Student: The target is a DUF5619 domain-containing protein, with this sequence: MAIDFTQSEIDTIKKHIDGRWQKKDHGVHMGDIEVGGEEKPAAVWEDGYYTFVVLKIADGKYKNMFYFMRDKRFDTGTDEYTDLDECVDSIMKAQADFSLSKNTKGLKVEINKE

The starting antibody Fv, numbered sequentially along each chain, is: VH: QVQLQESGAEVMKPGASVKISCKATGYTYEEYMNEWVKQRPGHGLEWIGEIIPVEDKEYYNEKFKGKATFTADTSSNTAYMQLSSLTSEDSAVYYCARGNNPMLYWGQGTTLTVSS VL: DIELTQSPATLSVTPGDSVSLSCRASQSVFFMLHWYQQKSHESPRLLIKYALFRMSGIPSRFSGSGSGTDFTLSINSVETEDFGMYFCQQNHSEPRTFGGGTKLEIK

Computed backbone of the complex, before any changes:
């Protein structure tokens, strides 16, 4: 059976987005993205140069990342979260820290040049 | 609402230079990338590069380095692309576009004809 | 450069038919792939962003699928205003690249 985000999980994600980006109207897009040969639910949203992704990899298990511009992908270095609030909060904080200092310490960076 | 208005069609001789403008009107975010795209029949769409005016950064497709130069005037919300040392291979429609990842807003296109 | 190969090059259909347009990348672009429509004498128009997400104002008969290297744009029950060119475009790796396009034309 395919997994999906519950409405409660969607509301949790939106709460973090709405609470953080008060000056902009941000939509979140829900869909399935293939990872490792399986479709996984994804929440995707944009702000400025940044694209955020939260994946549901299994029931109660989540992964995060953000893209900066077109060629850099970042995550928090944690491969799996069991707390969705923590997953969303940590990637948004990581992006904010990156934006303020352009500092990648504590981030896992993948260069998309290959 | 948001509109990108490009400068009009140009007919140029080989060896000349041309500057194409792209003026944005309507509400836009200050943080944007202005993209430039070339379209010729039989060659499809080619990304020329982009300028990020607030950061004063330009990124060029290697195929267009030395051919295209980007500038911007943020006070008039206008981006520019200069094409130098024109040849018949430069005859094309040139689009400007804006968006931070996908190209959401497009200009009407500027037709450049380089005649021998 | 990442090559995007669109197939078929031309697709001739009758209004009401359902169609699928393919875009294949030479290496993974994850989900950083976008679909544009270009009608005759018009600028391209963004239809679907990030492989999956239909833009506001785009009819629900359009849908996107895929990730990695294989992507599909589906049009369920083609209408007369849908005829034109369709391009995919990736933003995963520099430089940004476009597919060669699929022409959707009336049979």
């Amino acid at each position: 059976m395919a997994i999906d985000f519950t409405q409660s999980e969607i509301d949790t994600i939106k709460k973090h987005i709405d609470g953080r980006w008060q000056k902009k109207d941000h939509g979140v897009h829900m869909g399935d993205i293939e990872v490792g040969g399986e479709e996984k639910p994804a929440a995707v949203w944009e702000d400025g140069y940044y694209t955020f992704v939260v994946l549901k990899i299994a029931d109660g298990k989540y992964k995060n990342m953000f893209y900066f511009m077109r060629d850099k992908r970042f995550d928090t270095g944690t491969d799996e979260y069991t707390d969705l609030d923590e997953c969303v909060d940590s990637i948004m904080k990581a992006q904010a820290d990156f934006s303020l200092s352009k500092n990648t310490k504590g981030l896992k960076v993948e260069i998309n040049k290959e | 609402q948001v509109q990108l208005q490009e400068s009009g069609a140009e007919v140029m001789k080989p060896g000349a230079s041309v500057k194409i403008s792209c003026k944005a009107t309507g509400y836009t975010y200050e943080e944007y990338m202005n993209e430039w795209v070339k379209q010729r029949p039989g060659h499809g769409l080619e990304w020329i590069g982009e300028i990020i005016p607030v950061e004063d950064k330009e990124y060029y497709n290697e195929k267009f380095k030395g051919k295209a130069t980007f500038t911007a005037d943020t006070s008039s919300n206008t981006a520019y692309m200069q094409l130098s040392s024109l040849t018949s291979e430069d005859s094309a429609v040139y689009y400007c576009a804006r968006g931070n990842n996908p190209m959401l807003y497009w200009g009407q296109g500027t037709t450049l004809t380089v005649s021998s | 450069d990442i090559e995007l190969t669109q197939s078929p090059a031309t697709l001739s259909v009758t209004p009401g038919d359902s169609v699928s347009l393919s875009c294949r990348a030479s290496q993974s672009v994850f989900f950083m792939l976008h679909w544009y429509q270009q009608k005759s004498h018009e600028s391209p128009r963004l239809l679907i962003k990030y492989a999956l997400f239909r833009m506001s104002g785009i009819p629900s008969r359009f849908s996107g699928s895929g990730s990695g290297t294989d992507f599909t744009l589906s049009i369920n029950s083609v209408e007369t205003e849908d005829f034109g060119m369709y391009f995919c475009q990736q933003n995963h790796s520099e430089p940004r690249t476009f597919g060669g396009g699929t022409k959707l034309e009336i049979k």

Tutor: All structures and binding effects here are computational predictions, not experimental measurements.

Student: The first candidate has H:V54W and H:E55V in the heavy chain, with L:F53R and L:S93T in the light. How does it fare?

Tutor: It comes out far behind the start in the prediction, with no reliable pose. Originally, L:Phe53 in CDR-L2 rests on the target's His29, Met30, Gly31 and Val44, L:Ser93 hydrogen-bonds to the target's Asn112 backbone, and both heavy-chain residues graze its Tyr49. Arginine may suit that largely nonpolar strand surface poorly, but the swaps can't be judged separately.

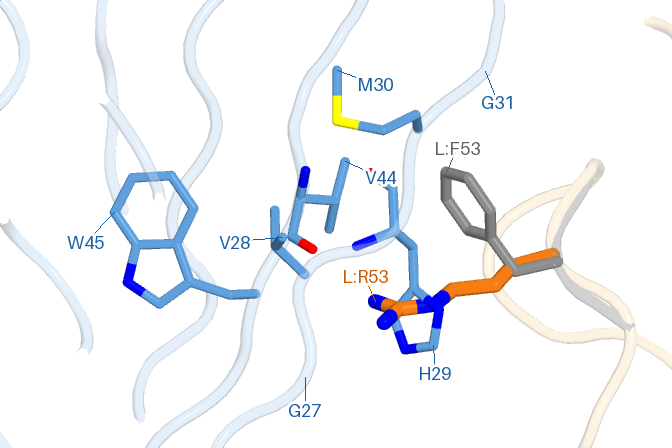
L:F53R, overlaid on the earlier pose, near target His29, Met30, Gly31 and Val44, with old side chains gray, new ones orange and target residues blue. In every panel, a dashed line is a polar contact in that particular model; the discussion ignores those that don't recur across predictions.

Student: What about L:Q27P, L:F30T, L:F31L and L:F53N?

Tutor: They are predicted to impair binding severely, and the placement becomes uncertain. In CDR-L1, L:Phe30 normally contacts target Ile33 and Met65, while L:Phe31 covers Ile33, Val44 and Val53. Removing these rings along with L:Phe53 plausibly strips away much of the hydrophobic contact. Proline also cannot make L:Gln27's side-chain hydrogen bond.

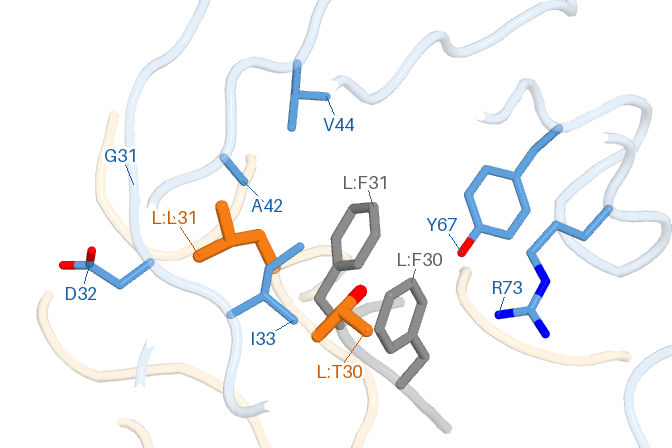
L:F31L and L:F30T near target Ile33, Val44 and Tyr67.

Student: And L:F53H alone?

Tutor: That falls far behind in the prediction, with no dependable pose. Histidine keeps an aromatic ring, but a smaller, more polar one. I infer that the patch around target Met30 and Val44 needs more than a flat shape.

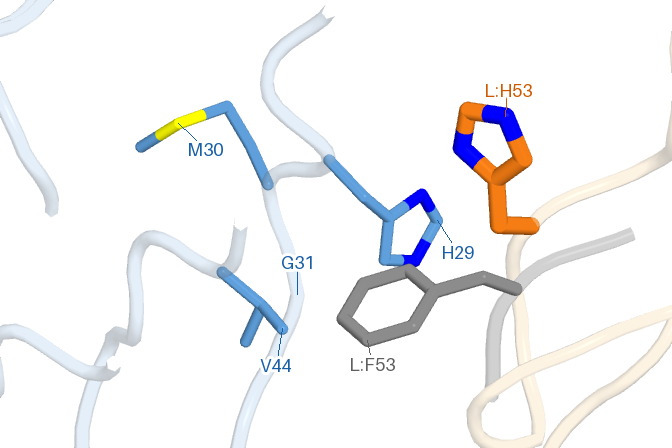
L:F53H beside target His29, Met30, Gly31 and Val44.

Student: Suppose we combine H:E31L, H:M33W, L:F31Y and L:F53R.

Tutor: Predicted binding is greatly impaired, and the model cannot settle on a complex. In the starting CDR-H1, H:Glu31 lies against target Tyr49 and H:Met33 against Met69. Tryptophan might crowd the latter site, and L:Tyr31 would bring a hydroxyl to a greasy patch, but losing L:Phe53 could be enough by itself.

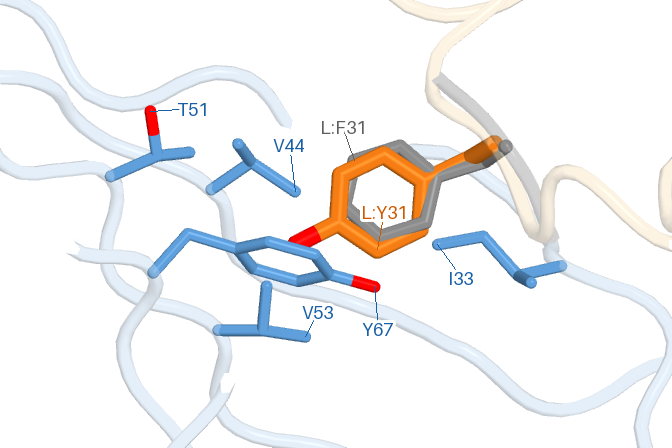
L:F31Y, overlaid on the earlier pose, near target Ile33, Val44 and Val53.

Student: What does L:Q27H do?

Tutor: It comes out about level in the prediction, so the start remains the current lead. L:Gln27 hydrogen-bonds to the backbone of the target's terminal Glu114, whereas histidine makes no lasting contact. A bond to an exposed chain end may be worth little, since water can take its place.

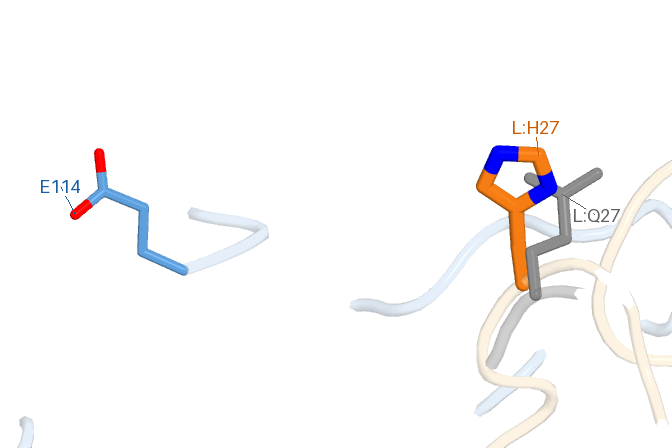
L:Q27H and target Glu114.

Student: How about L:F53N by itself?

Tutor: The prediction puts it far behind, without a trustworthy pose. A small polar amide probably cannot cover the surface from target His29 to Val44 as phenylalanine does. This swap alone is enough for a collapse, so the earlier candidate containing it tells us little about its CDR-L1 swaps.

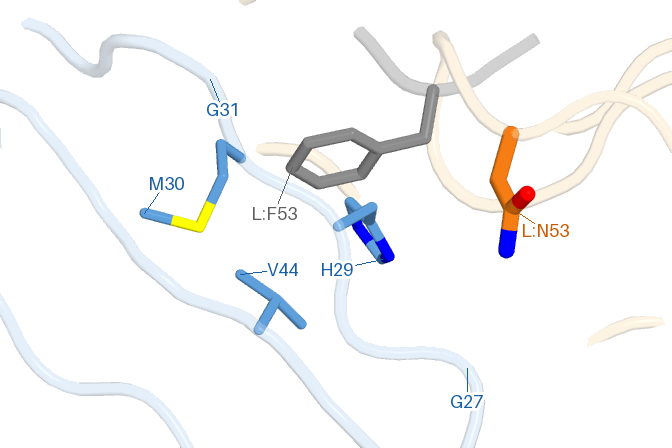
L:F53N near target His29, Met30, Gly31 and Val44.

Student: And H:Y59N, in CDR-H2?

Tutor: Predicted binding is essentially unchanged, and the swap isn't kept. H:Tyr59 leans on target Arg70, while asparagine has no persistent partner. Evidently an aromatic contact can appear in a model yet contribute little.

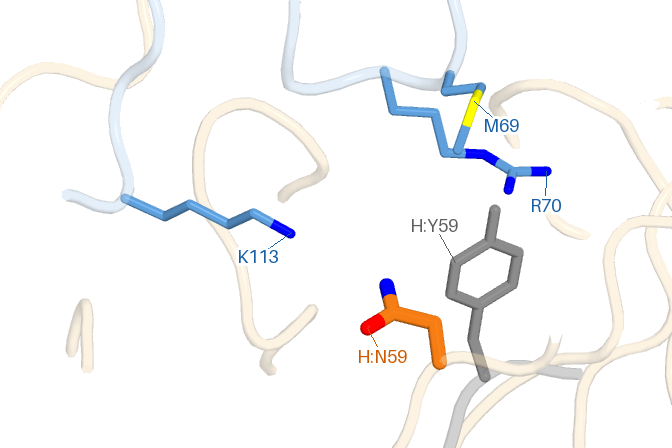
H:Y59N near target Met69 and Arg70.

Student: What happens with H:V54D, H:E55L, H:N100Q and L:H92N?

Tutor: This candidate comes out ahead in the prediction and becomes the current lead, with all four swaps carried forward. In CDR-H2, H:Val54 and H:Glu55 only brushed target Tyr49. Now H:Asp54 sits against it and forms a hydrogen bond, while H:Leu55 packs against Tyr49 and Phe68. In CDR-H3, H:Gln100 keeps asparagine's bond to the target's Gly48 backbone and trades contact with Tyr49 for Glu46. L:Asn92 gives up histidine's contact with target Asn112 and only skims Tyr67, Arg70 and Asp71. The closer fit around Tyr49 is a plausible cause, though no swap is isolated.

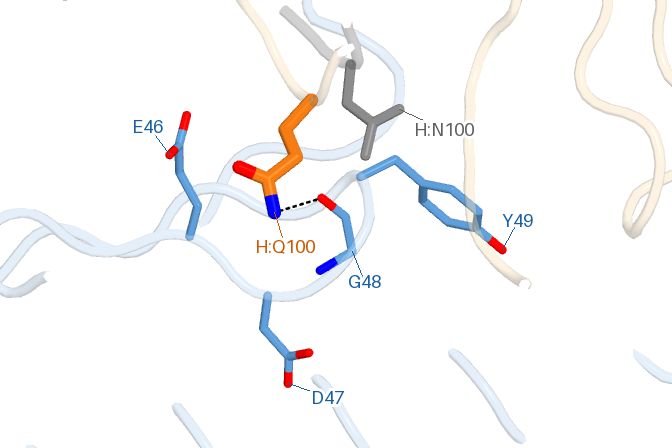
H:N100Q beside target Glu46, Asp47, Gly48 and Tyr49.

Student: From there, what about H:Y59I, H:N101D, H:P102L and L:F31Q?

Tutor: They land far behind the current lead in the prediction, and no convincing pose emerges. In the lead, H:Tyr59 touches target Met69, and H:Asn101 and H:Pro102 lightly touch Glu46. Aspartate could repel that glutamate, losing proline could loosen CDR-H3, and glutamine puts a polar group where L:Phe31 meets hydrophobic residues. Any of these might contribute.

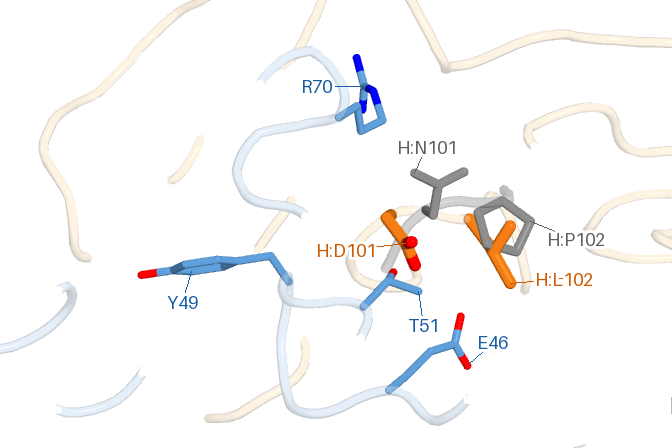
H:N101D and H:P102L, overlaid on the earlier pose, near target Glu46, Thr51 and Arg70.

Student: Take H:E31W, L:F30M, L:F53M and L:N91D.

Tutor: Together they are predicted to impair binding sharply, leaving the docking unresolved. The lead has H:Glu31 on target Tyr49, L:Asn91 on Arg70, and L:Phe30 on Ile33, Met65 and Tyr67. Methionine is nonpolar but flexible, and may not replace the broad faces of L:Phe30 and L:Phe53. Still, no individual swap can be blamed.

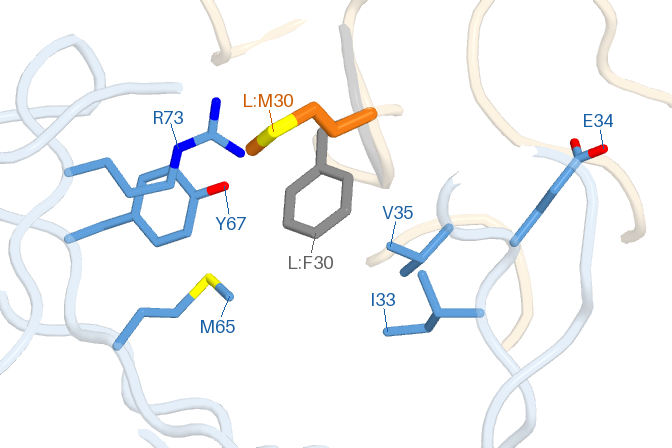
L:F30M, overlaid on the earlier pose, near target Ile33, Met65 and Tyr67.

Student: What of H:K57E with L:N91D, L:S93T and L:E94R?

Tutor: That set is predicted to improve binding, and all four swaps enter the current lead. H:Lys57 had no steady partner, but H:Glu57 forms a salt bridge with Lys102 on a target helix. In CDR-L3, L:Asp91 keeps asparagine's contact with target Arg70 and adds a salt bridge. L:Glu94 sat near the like-charged Asp71, bonding through its backbone, whereas L:Arg94 pairs with that charge and lies against Met69. L:Thr93, like serine, only grazes the target.

Elsewhere, L:Met32 and L:Tyr50 gain contact with Arg70, while H:Glu50 loses its salt bridge there, and H:Gln100 loses its Glu46 contact and Gly48 hydrogen bond. Better charge matching probably outweighs those losses. Notice that L:N91D and L:S93T both appeared in candidates that fell far behind, so a poor combination doesn't rule out each member.

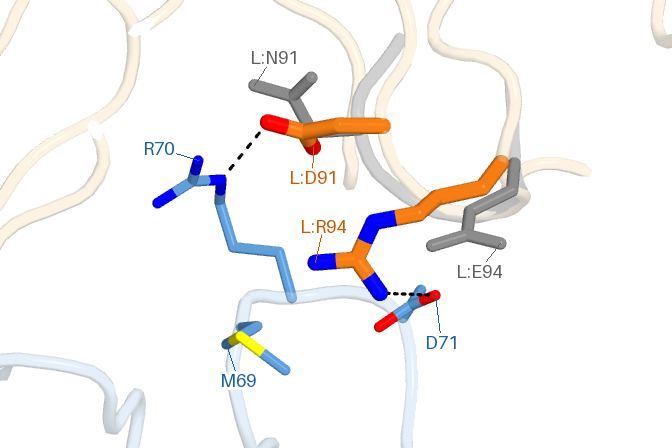
L:E94R and L:N91D with target Met69, Arg70 and Asp71.

Student: And the single swap L:M32F, in CDR-L1?

Tutor: It moves ahead in the prediction and is kept in the current lead. Methionine touched target Tyr67 and Arg70, and phenylalanine retains both while also reaching Thr51. Its rigid ring probably fills this space better. H:Asn101 also gains packing and a hydrogen bond with target Glu46, and L:Asn92 bonds to the Arg70 backbone, although L:Phe53 loses touch with Gly31.

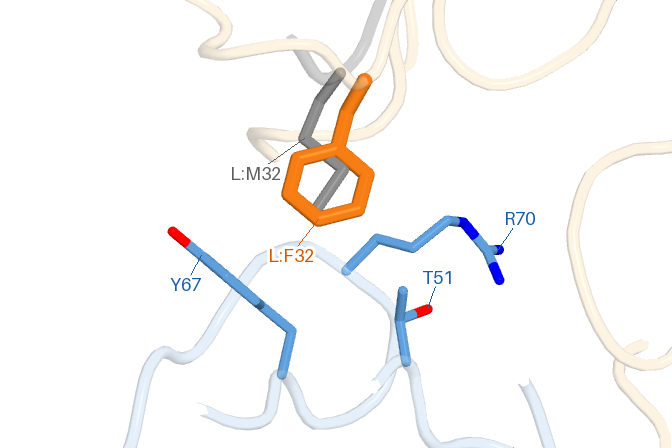
L:M32F among target Thr51, Tyr67 and Arg70.

Student: What does L:Y50G do in CDR-L2?

Tutor: It comes out behind in the prediction, so tyrosine stays. L:Tyr50 packs against target Val44, Glu46, Thr51 and Arg70, and hydrogen-bonds to Glu46 and Thr51. Glycine keeps none of this, and H:Asn101's bond to Glu46 goes too. New contacts from H:Gly99 to Arg70 and L:Ser67 to Ile33 apparently don't compensate. A ring with a hydroxyl seems well suited to this partly polar site.

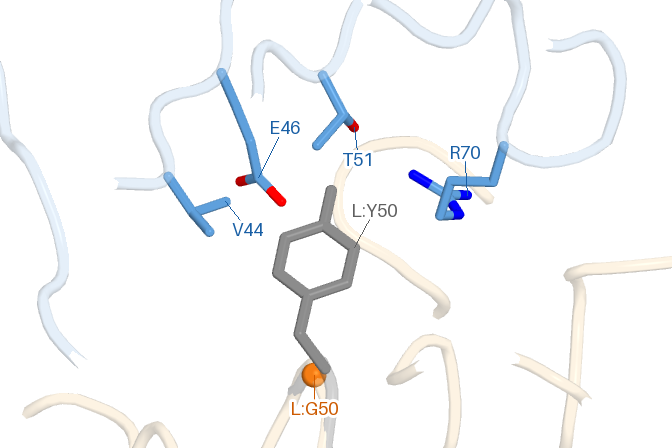
L:Y50G near target Val44, Glu46, Thr51 and Arg70.

Student: How do H:D56G, H:E57Q, L:F31S and L:Y50S fare?

Tutor: They trail far behind in the prediction, with no credible pose. The swaps remove H:Asp56, which rests on target Val109, the charge that pairs H:Glu57 with Lys102, and the rings of L:Phe31 and L:Tyr50. Serine has a hydroxyl, but probably too little reach to stand in for tyrosine. The losses may add up.

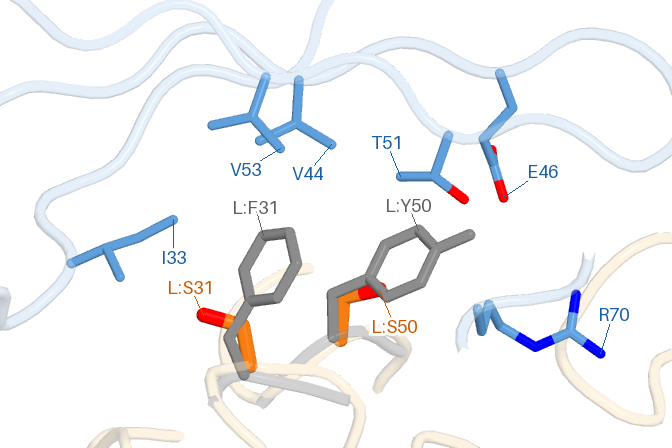
L:Y50S and L:F31S, overlaid on the earlier pose, near target Ile33, Val44, Glu46 and Thr51.

Student: And H:I51R, H:D54E, L:F30K and L:F32G?

Tutor: Predicted binding is badly impaired, and the arrangement is again uncertain. Lysine puts a charge where L:Phe30 meets target Ile33 and Tyr67, glycine deletes the L:Phe32 ring, and glutamate lengthens the side chain bonded to target Tyr49. H:Ile51 has no stable target contact, so the contacts can't explain any effect of that swap.

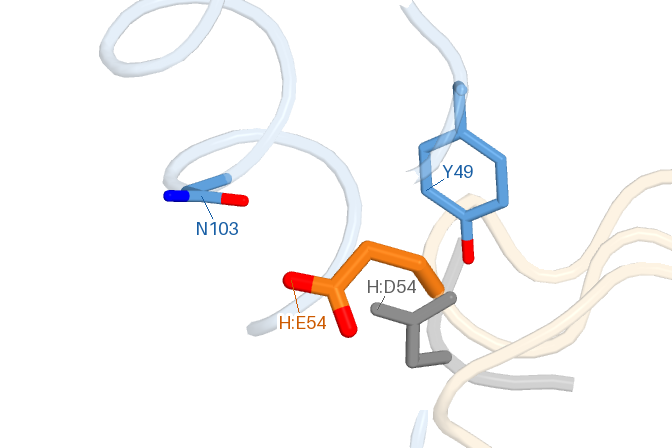
H:D54E, overlaid on the earlier pose, near target Tyr49 and Asn103.

Student: Which design is best overall?

Tutor: The lead that gained L:M32F, which also carries H:V54D, H:E55L, H:K57E, H:N100Q, L:N91D, L:H92N, L:S93T and L:E94R. It comes out far ahead of the start in the prediction, with a confidently modelled interface. Its sequence is: VH: QVQLQESGAEVMKPGASVKISCKATGYTYEEYMNEWVKQRPGHGLEWIGEIIPDLDEEYYNEKFKGKATFTADTSSNTAYMQLSSLTSEDSAVYYCARGQNPMLYWGQGTTLTVSS VL: DIELTQSPATLSVTPGDSVSLSCRASQSVFFFLHWYQQKSHESPRLLIKYALFRMSGIPSRFSGSGSGTDFTLSINSVETEDFGMYFCQQDNTRPRTFGGGTKLEIK

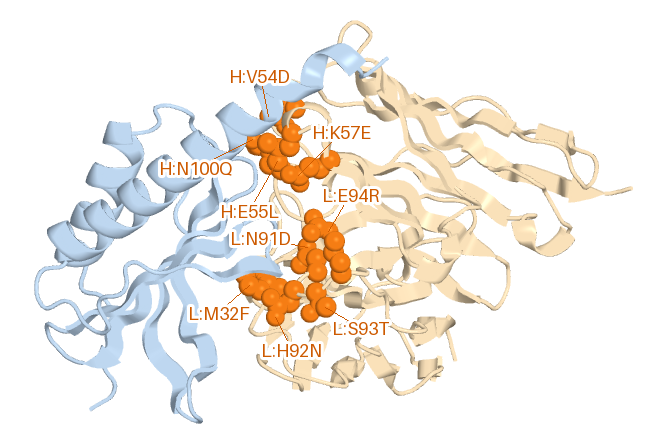
The final complex, with the target pale blue, the binder pale orange and side chains that differ from the start as orange spheres.

Student: So what does this target want from a binder?

Tutor: The predictions favor light-chain aromatic rings across its strands. Single swaps support L:Phe53 on target His29, Met30 and Val44, L:Tyr50 bonding to Glu46 and Thr51, and L:Phe32 against Thr51, Tyr67 and Arg70. L:Phe30 and L:Phe31 around Ile33 look worth keeping, though they change only in combinations.

Around that core, grouped swaps favor a hydrogen-bonding H:Asp54 and a nonpolar H:Leu55 at target Tyr49, along with opposite charges: L:Asp91 for Arg70, L:Arg94 for Asp71 and H:Glu57 for Lys102. L:Gln27 and H:Tyr59 seem more negotiable. The models argue against shrinking the core rings, making L:Phe53 polar, or facing the target's charges with like ones.